# Covering a tryptophan-and-leucine surface on an archaeal oxidoreductase

The surface covered here is mostly helical and greasy, rich in leucine, phenylalanine and tryptophan, with a few polar and charged side chains among them. It belongs to an NAD(P)/FAD-dependent oxidoreductase from Euryarchaeota, and the sequence shown may be only one of its domains. The binder is a 93-residue minibinder. Nothing here was tested in the lab: the structures and the effects on binding are all model predictions.

Target: MRIVSIQGSGPAGLSAAINLAREGFQISVYEKNKDVGQRFNGDFQGLENWTVNEDVHQSFKKMNIDQGYDYVPFKSFTLSNGDRFWNFQLDKPAFYLVKRGPQEGSLDYGLKEQALDMGVDINFGETIPGESTDIIATGPIVREKFAVARGAVFETDMDDMAMALVNDHLAYKGYSYLLVNGGCGTISTVLFHDFHLLKYCFQNTLKIFRELTDFTWANIHHSGGMGSFSNQNTFERNGRLYVGEAAGIQDLLWGFGIRDAITSGYLAAKALIHNEGYSEMAEQQFRKKLKSSIVNRFLWEISGNYSWIVDRIYGQNDPLAYVGSFHRFNWMQRLLYPLARLAMKRRYGNLRL

Starting design: MSDLNDDFDYFEFLLEFFFQAYINGHPYSRYLRRFFRLIFRQFRRQFPDFSDDDLLFLFSDLFNFDRRERRRLRRMLRYFLSDDDDFFRRFFR

Predicted structure:
């Protein structure tokens, strides 16, 4: 009987734990906080469904991840710059809306319950030394910020809706969003550089949503966050496997990471189950997508006007497939990558990709 | 093989991107000019039946151009493809 220790109870760590326990391993997860998802407070987040053709929940099913959490498919949503509106109506969900945090119904709670039902031993309020750990799933290894967010979670009378804003005065080189489902809302502004503008941008975001929607809010919990990444993606070091944000697996364009975190945990488990090379599988799975995100971020930041980009996406017969194709590191992105990497080095510190 | 349509679609995106970067005067525009030339040369190898006339048509169609936009396109092409005067003369007579 093989014993495996995991540091961290985020989606990547629990994905690994679930898959290892399924194969009869004895799993101990160590989580420094008192519960899963403690850095969130019921925030809505998007589980992206465009970077891979297979629906994300079909992928999760194949990776033995139960849908034991509330999720809402979003086929209809609006992009805006404050003046123009692009109302998308899609044949399949662009994303699934999930809640993050320790609360029942959240993604984090659902993963925890599945792991516990499978006999995973989760040790809250505890850590172990890295040299004693088989899988490192600790979340971002903070050296350099790639993104910051400011927002709120609230109750509302609003009808269900999803709107994102792309305008430099509302979210400088980033985006803002308002997500409402079932009387709950999340509003946020996300920046990828010039972080001193965050308060200014969030206030403008709030002002414009009040003008554009029937915005109401109550029981307000203000939120914030920081995404970080290492440009040197370390998947394996000294016999330890790194998954999720700990391995630097995060989309640099928009900051989505749930799908890839769960996938990386599955691959780490698969490697241990079959005595195969995790680093090789992770490189094959993530390297091109990560490099693509650097080029995509670079192009977004130097575009100057987002309306033509949104117009081009909106005009496609299959907008999701079109956007999805930008994540495959084609030969043109390969040629642009050195310039994009150099440009991003100034903003994100020392890029080691 | 399965990537050819995606590559053509991405090339179209990059053409419009280069145009927007040019008209906005972005600090990286001179480096983008060099990458445009490299990308166009490689694109011609991937799509060998794609003629200079096809390129002119694609540019014209991409921007849904009127007279003003046609002048901007001509200036961009002059800036990016400066060593091909015959291309400009045929397209913008």
């Amino acid at each position: 009987m093989r014993i495996v220790s995991i540091q961290g109870s985020g989606p990547a760590g629990l994905s690994a734990a679930i898959n290892l326990a399924r194969e009869g391993f004895q799993i101990s997860v160590y989580e420094k906080n008192k519960d899963v998802g403690q850095r969130f407070n019921g925030d809505f987040q998007g589980l992206e469904n465009w970077t891979v053709n297979e629906d994300v929940h079909q992928s999760f099913k194949k990776m033995n991840i139960d849908q034991g959490y509330d999720y809402v498919p979003f086929k209809s949503f609006t992009l805006s710059n404050g003046d123009r509106f692009w109302n998308f109506q899609l044949d399949k969900p662009a994303f699934y809306l999930v809640k993050r945090g320790p609360q029942e119904g959240s993604l984090d709670y659902g993963l925890k319950e599945q792991a516990l039902d499978m006999g995973v031993d989760i040790n809250f309020g505890e850590t172990i030394p890295g040299e004693s750990t088989d899988i490192i799933a600790t979340g971002p290894i903070v050296r350099e910020k790639f993104a910051v967010a400011r927002g709120a979670v609230f109750e509302t009378d609003m009808d269900d809706m999803a709107m994102a804003l792309v305008n430099d005065h509302l979210a400088y080189k980033g985006y803002s969003y308002l997500l409402v489902n079932g009387g709950c809302g999340t509003i946020s502004t996300v920046l990828f550089h010039d972080f001193h503008l965050l308060k200014y941008c969030f206030q403008n975001t709030l002002k414009i949503f009040r003008e554009l929607t029937d915005f109401t809010w109550a029981n307000i919990h203000h939120s914030g966050g920081m995404g970080s990444f290492s440009n040197q993606n370390t998947f394996e070091r000294n016999g330890r496997l790194y998954v999720g944000e700990a391995a630097g697996i995060q989309d640099l364009l928009w900051g989505f990471g749930i799908r890839d975190a769960i996938t990386s945990g599955y691959l780490a488990a698969k490697a241990l189950i079959h005595n195969e090379g995790y680093s090789e599988m992770a490189e094959q799975q993530f390297r091109k997508k990560l490099k693509s995100s650097i080029v995509n971020r670079f192009l977004w930041e130097i575009s100057g006007n987002y309306s033509w980009i949104v117009d081009r996406i909106y005009g496609q017969n299959d907008p999701l497939a079109y956007v999805g194709s930008f994540h495959r590191f084609n030969w043109m992105q390969r040629l642009l990558y050195p310039l994009a990497r150099l440009a991003m080095k100034r903003r994100y510190g020392n890029l080691r990709l | 093989m399965s990537d050819l349509n995606d590559d053509f679609d991405y090339f179209e995106f990059l053409l419009e991107f280069f145009f927007q970067a040019y008209i906005n005067g972005h600090p990286y525009s001179r480096y983008l000019r060099r990458f445009f030339r490299l990308i166009f040369r490689q694109f011609r190898r991937q799509f060998p039946d794609f003629s200079d006339d096809d390129l002119l048509f694609l540019f014209s169609d991409l921007f849904n151009f009127d007279r003003r936009e046609r002048r901007r396109l001509r200036r961009m092409l002059r800036y990016f493809l400066s060593d091909d005067d015959d291309f400009f003369r045929r397209f913008f007579r």

On the target, L335, L336 and L339 form one greasy area, W331 and M332 lie next to them in sequence, and W308 and R312 mark another region. The binder's helices 1 and 2 make most of the modelled contacts. Each candidate is compared with the current lead, which at first is the starting design.

## Helix 1 and its neighbors

Problem: F11 is on helix 1 and F35 on helix 2. Can both aromatics change at once, as F11->Y + F35->W?

Solution: This candidate is far inferior by the score, so the current lead stays. F11 had touched target M332, and F35 had touched L335, L336 and L339. The model places neither new side chain with confidence. Tryptophan's extra bulk may suit the leucines poorly, but the pair cannot be separated.

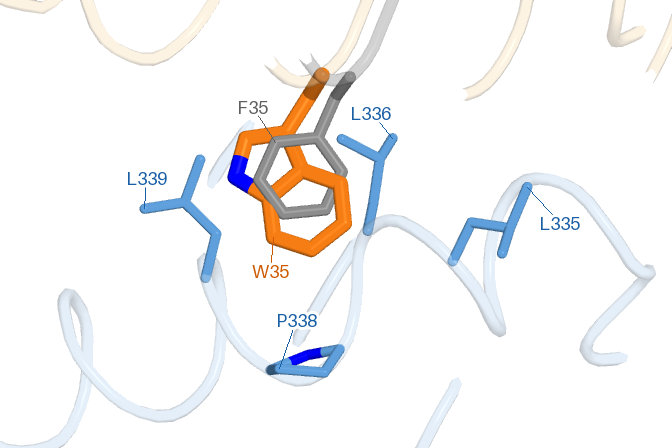
F35->W near target L335, L336, P338 and L339, with the old side chain gray, the new one orange and the target blue. In every panel, a dashed line is a polar contact in that particular model; the text goes by what most predictions agree on, which may be fewer bonds.

Problem: N24 lies late in helix 1 and L62 in helix 3. What happens with N24->Q + L62->K, a longer amide and a new positive charge?

Solution: The pair outperforms the current lead in silico and replaces it. Q24 makes only marginal contact with S303 and N305, much as N24 did with S303. K62 sits near R312, a like charge that should not help by itself. L32 gains a contact with F298, but the contacts do not really explain the gain.

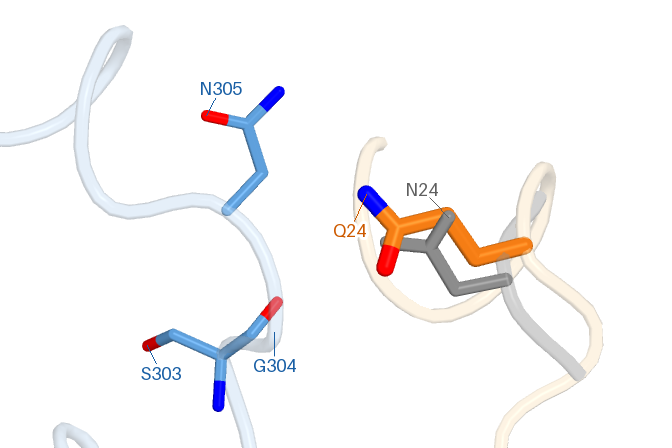
N24->Q near target S303, G304 and N305.

Problem: E16 is in helix 1 and Y28 in the loop after it. Does E16->L + Y28->F, which removes a charge and a hydroxyl, help or hurt?

Solution: The pair is computed to be favorable and becomes the current lead. E16 had a salt bridge with R312 and touched W308; L16 gives up the salt bridge but still touches both. F28 keeps F298 and A343, exchanging I302 for L339. A plausible reason is that nonpolar side chains suit this largely greasy surface.

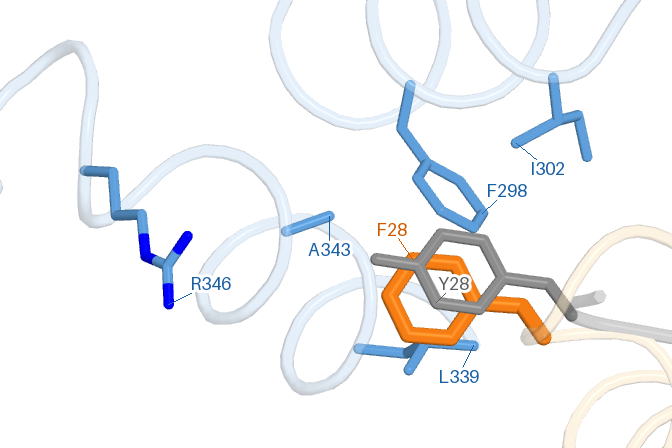
Y28->F near target F298, I302, L339, A343 and R346.

## The W331 side and the face of helix 1

Problem: D7 is near the start of helix 1, and I39 is in helix 2. Can the polar and greasy roles be changed together, as D7->I + I39->Y?

Solution: The candidate strongly underperforms in silico and is dropped. D7 had hydrogen-bonded to W331, and both original side chains touched W331 and M332. Neither replacement is placed confidently. Isoleucine's side chain cannot hydrogen-bond, which may be part of the cost, though I39->Y changed too.

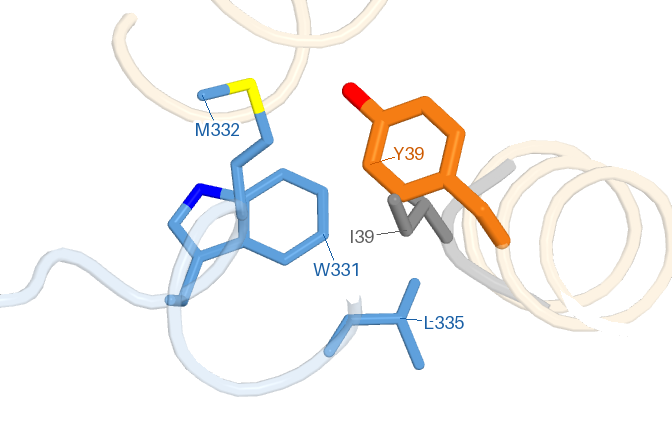
I39->Y near target W331, M332 and L335.

Problem: Y10 and F17 are both on helix 1. Can the binder do without these two aromatic rings, as Y10->N + F17->M?

Solution: It is computed to be very unfavorable, and the current lead is kept. Y10 had touched F326, N330, M332 and Q333, with a hydrogen bond to Q333, while F17 had touched L299 and I309. The model is unsure where either new side chain goes. Losing two aromatic rings from a greasy surface is a likely cost, but the shares are unknown.

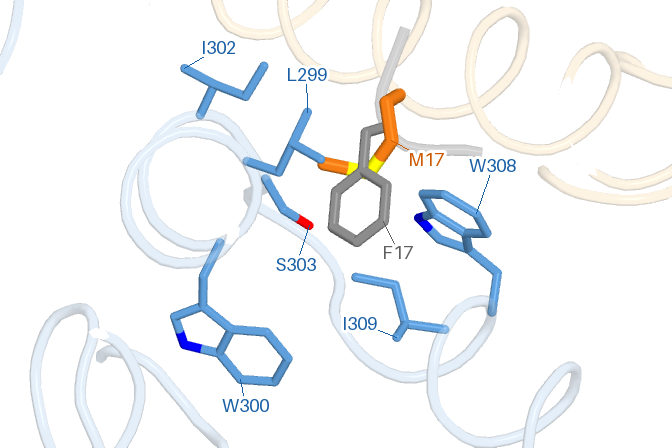
F17->M near target L299, W300, I302, S303, W308 and I309.

Problem: F18 and F19 are neighbors on helix 1. Would F18->Y + F19->L, one ring gaining a hydroxyl and the other lost, be tolerated?

Solution: By the score this candidate is far inferior and goes no further. F18 had touched L336 and F19 had touched W308; both contacts vanish. D9 gains a hydrogen bond to Y322 and another from its backbone to R312, yet the score still falls. The lost greasy contacts may outweigh those polar gains.

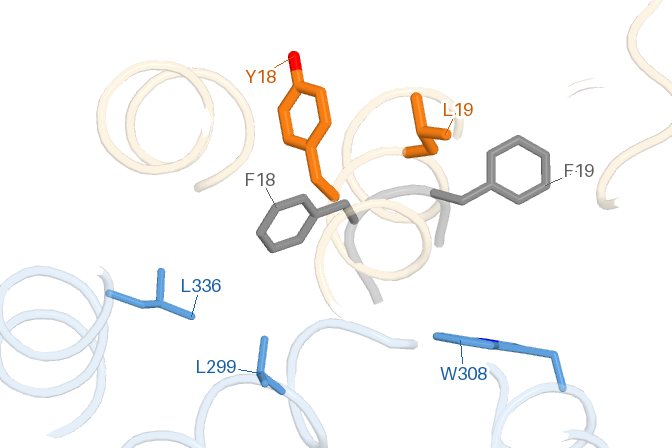
F18->Y and F19->L near target L299, W308 and L336.

## The leucines and the W308 region

Problem: F35 and Q42 are both on helix 2. What does F35->T + Q42->E do, with one side chain shrinking and the other gaining a negative charge?

Solution: The pair is superior by the score and becomes the current lead. T35 still touches L335 and L336 but gives up L339, and E42 stays against W331 as Q42 did. Elsewhere, Y10 gains a hydrogen bond to N296 and E12 one to Y322, while Q20 loses one to the backbone of N305. A smaller side chain may simply suit the leucines better, though E42 could share the credit.

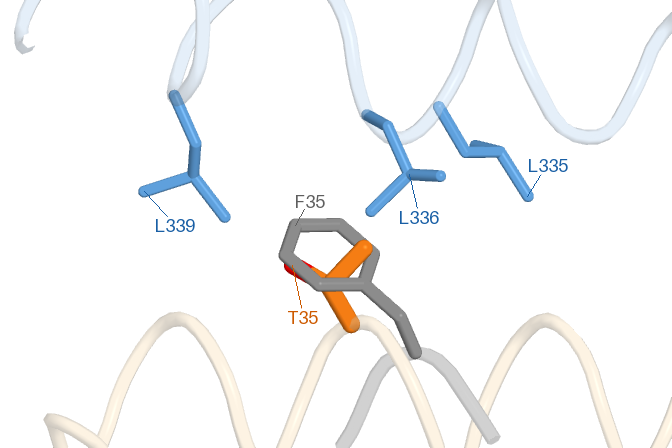
F35->T near target L335, L336 and L339.

Problem: L16 and A21 are on helix 1. Can L16->D + A21->Q bring polar chemistry to this stretch?

Solution: The candidate underperforms the current lead, which is retained. D16 forms a salt bridge with R312 and still touches W308, but loses I309. Q21 exchanges A21's contact with I302 for a hydrogen bond to that residue's backbone. The salt bridge may not repay the greasy contact lost at position 16.

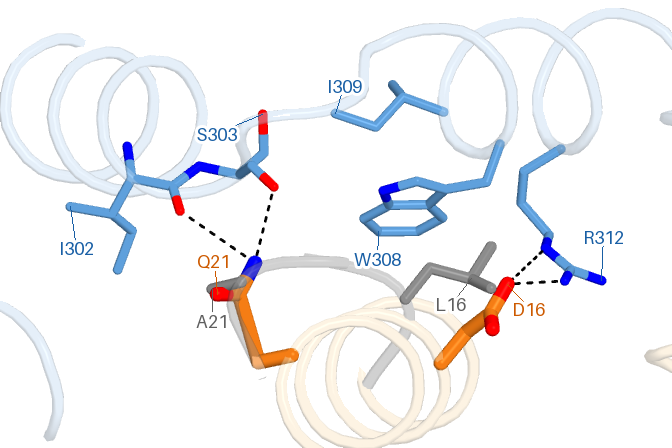
L16->D and A21->Q near target I302, S303, W308, I309 and R312.

Problem: A21->Q returns, now with L16 intact and D49->Q in a loop. How does A21->Q + D49->Q fare?

Solution: By the score it is about level with the current lead, which stays in place. Q21 again hydrogen-bonds to the backbone of I302 and also touches S303; position 49 has no lasting contact either way. The hydrogen bonds from Y10 to N296 and E12 to Y322 disappear, as they did in the previous candidate. Since that loss appears here without a penalty, L16->D is the likelier source of the earlier drop.

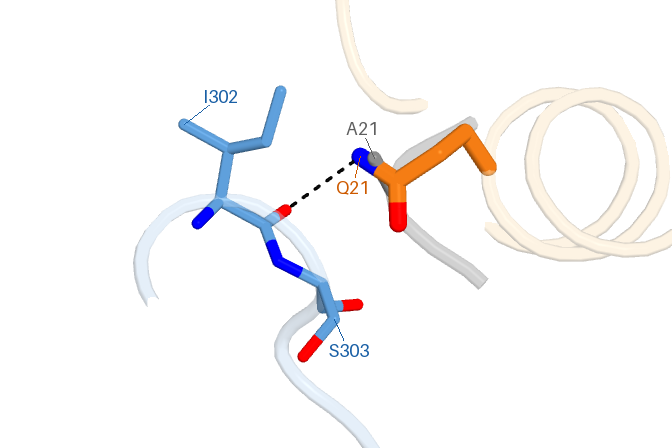
A21->Q near target I302 and S303.

## The end of helix 2 and the outer helices

Problem: Q46 is near the end of helix 2, and L55 is in helix 3. Does Q46->R + L55->I, a new positive charge and a reshaped greasy side chain, improve the fit?

Solution: It is computed to be unfavorable, so the current lead remains. R46 still touches W331, as Q46 did, and position 55 has no lasting target contact before or after. The contacts do not explain the drop.

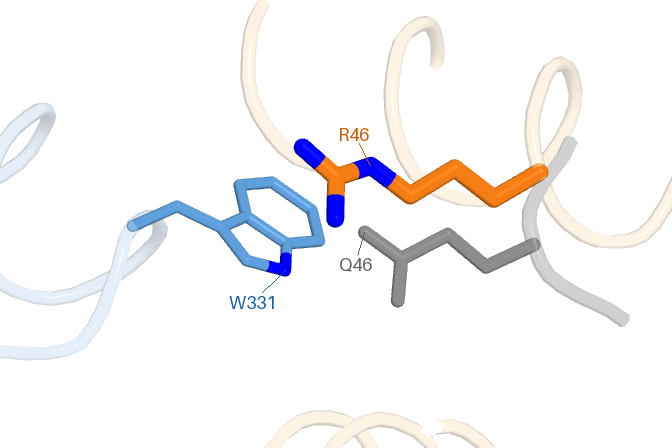
Q46->R near target W331.

Problem: F43 is on helix 2 and E69 on helix 4. What follows from F43->V + E69->I?

Solution: This one falls far behind the current lead in silico and is set aside. V43 touches W331 more firmly than F43 did, whereas I69 loses E69's contact with W308. That lost contact is a possible cause, but the pair does not isolate it.

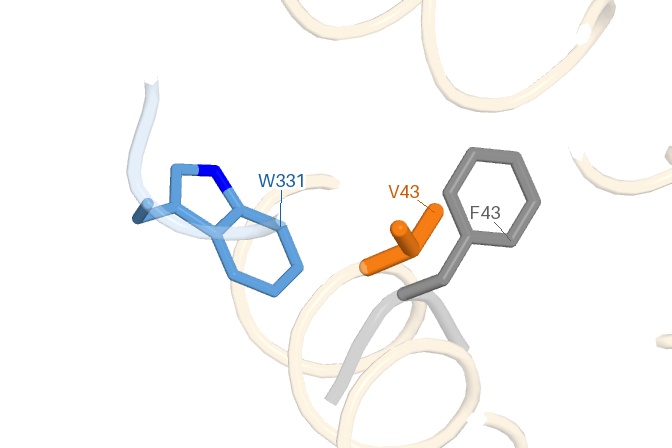
F43->V near target W331.

Problem: D6 opens helix 1, and E69 is tried again. Does D6->E + E69->L, a longer acid and a greasy replacement, move the score?

Solution: Hardly: the candidate is neither superior nor inferior by the score, and the current lead stays. E6 touches S325 and gains a salt bridge with R328, while L69 keeps the contact with W308. F13 loses I313 and Y322, which may offset the new charge pairing.

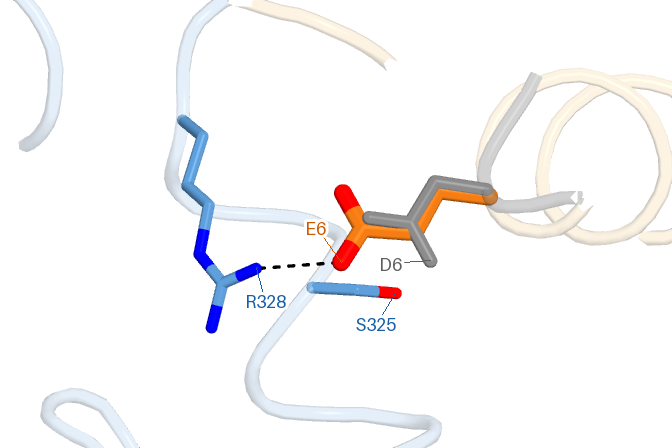
D6->E near target S325 and R328.

Problem: Q46 is tested once more, alongside F65 in a loop. Can Q46->V + F65->D replace an amide and an aromatic ring?

Solution: The candidate is inferior by the score and is not adopted. V46 loses W331 and D65 loses W308. D9 gains a salt bridge with R312, but that does not rescue the score. Two lost tryptophan contacts fit the drop, without showing which matters more.

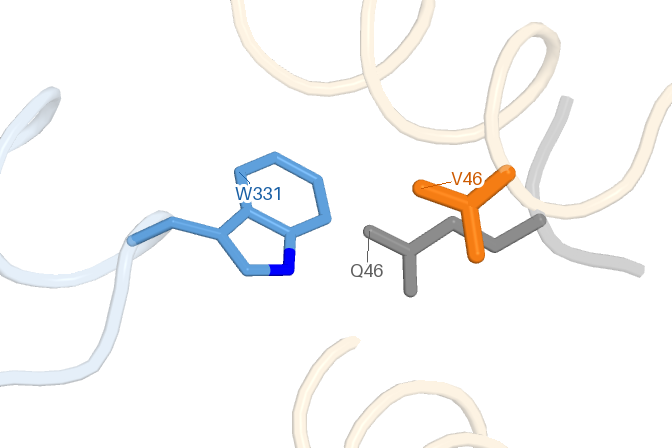
Q46->V near target W331.

The overall best is therefore the lead that gained T35 and E42, which also carries Q24, K62, L16 and F28. It is far superior to the starting design by the score.

Final design: MSDLNDDFDYFEFLLLFFFQAYIQGHPFSRYLRRTFRLIFREFRRQFPDFSDDDLLFLFSDKFNFDRRERRRLRRMLRYFLSDDDDFFRRFFR

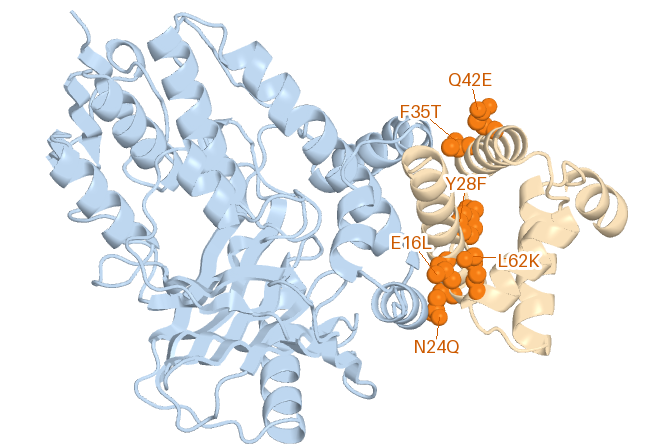
The whole final complex, target pale blue and binder pale orange, with the side chains that differ from the start as orange spheres.

## What this target wants from a binder

The predictions favor a greasy, largely aromatic helix 1. F11, F13, L14, L16, F17, F18 and F19 cover M332, L299, I309 and W308, and Y10 adds a hydrogen bond to N296. Replacing F17, F18 or F19 always came with a large predicted loss, though always within a pair. Leucine looks better than aspartate at position 16, even with R312 close by.

Near W331, the predictions favor keeping D7 for its hydrogen bond, I39 for greasy contact and Q46, where both arginine and valine came with losses. E42 is accepted there. Against L335 and L336, small T35 sits in the best design, while tryptophan was part of a poor pair. At position 69, a side chain that reaches W308 seems wise: glutamate and leucine do, and isoleucine does not.

The main thing to avoid is trading greasy contact for charge alone. A new salt bridge accompanied a loss at position 16 and no change at position 6. Most edits came in pairs, so these remain leanings rather than rules.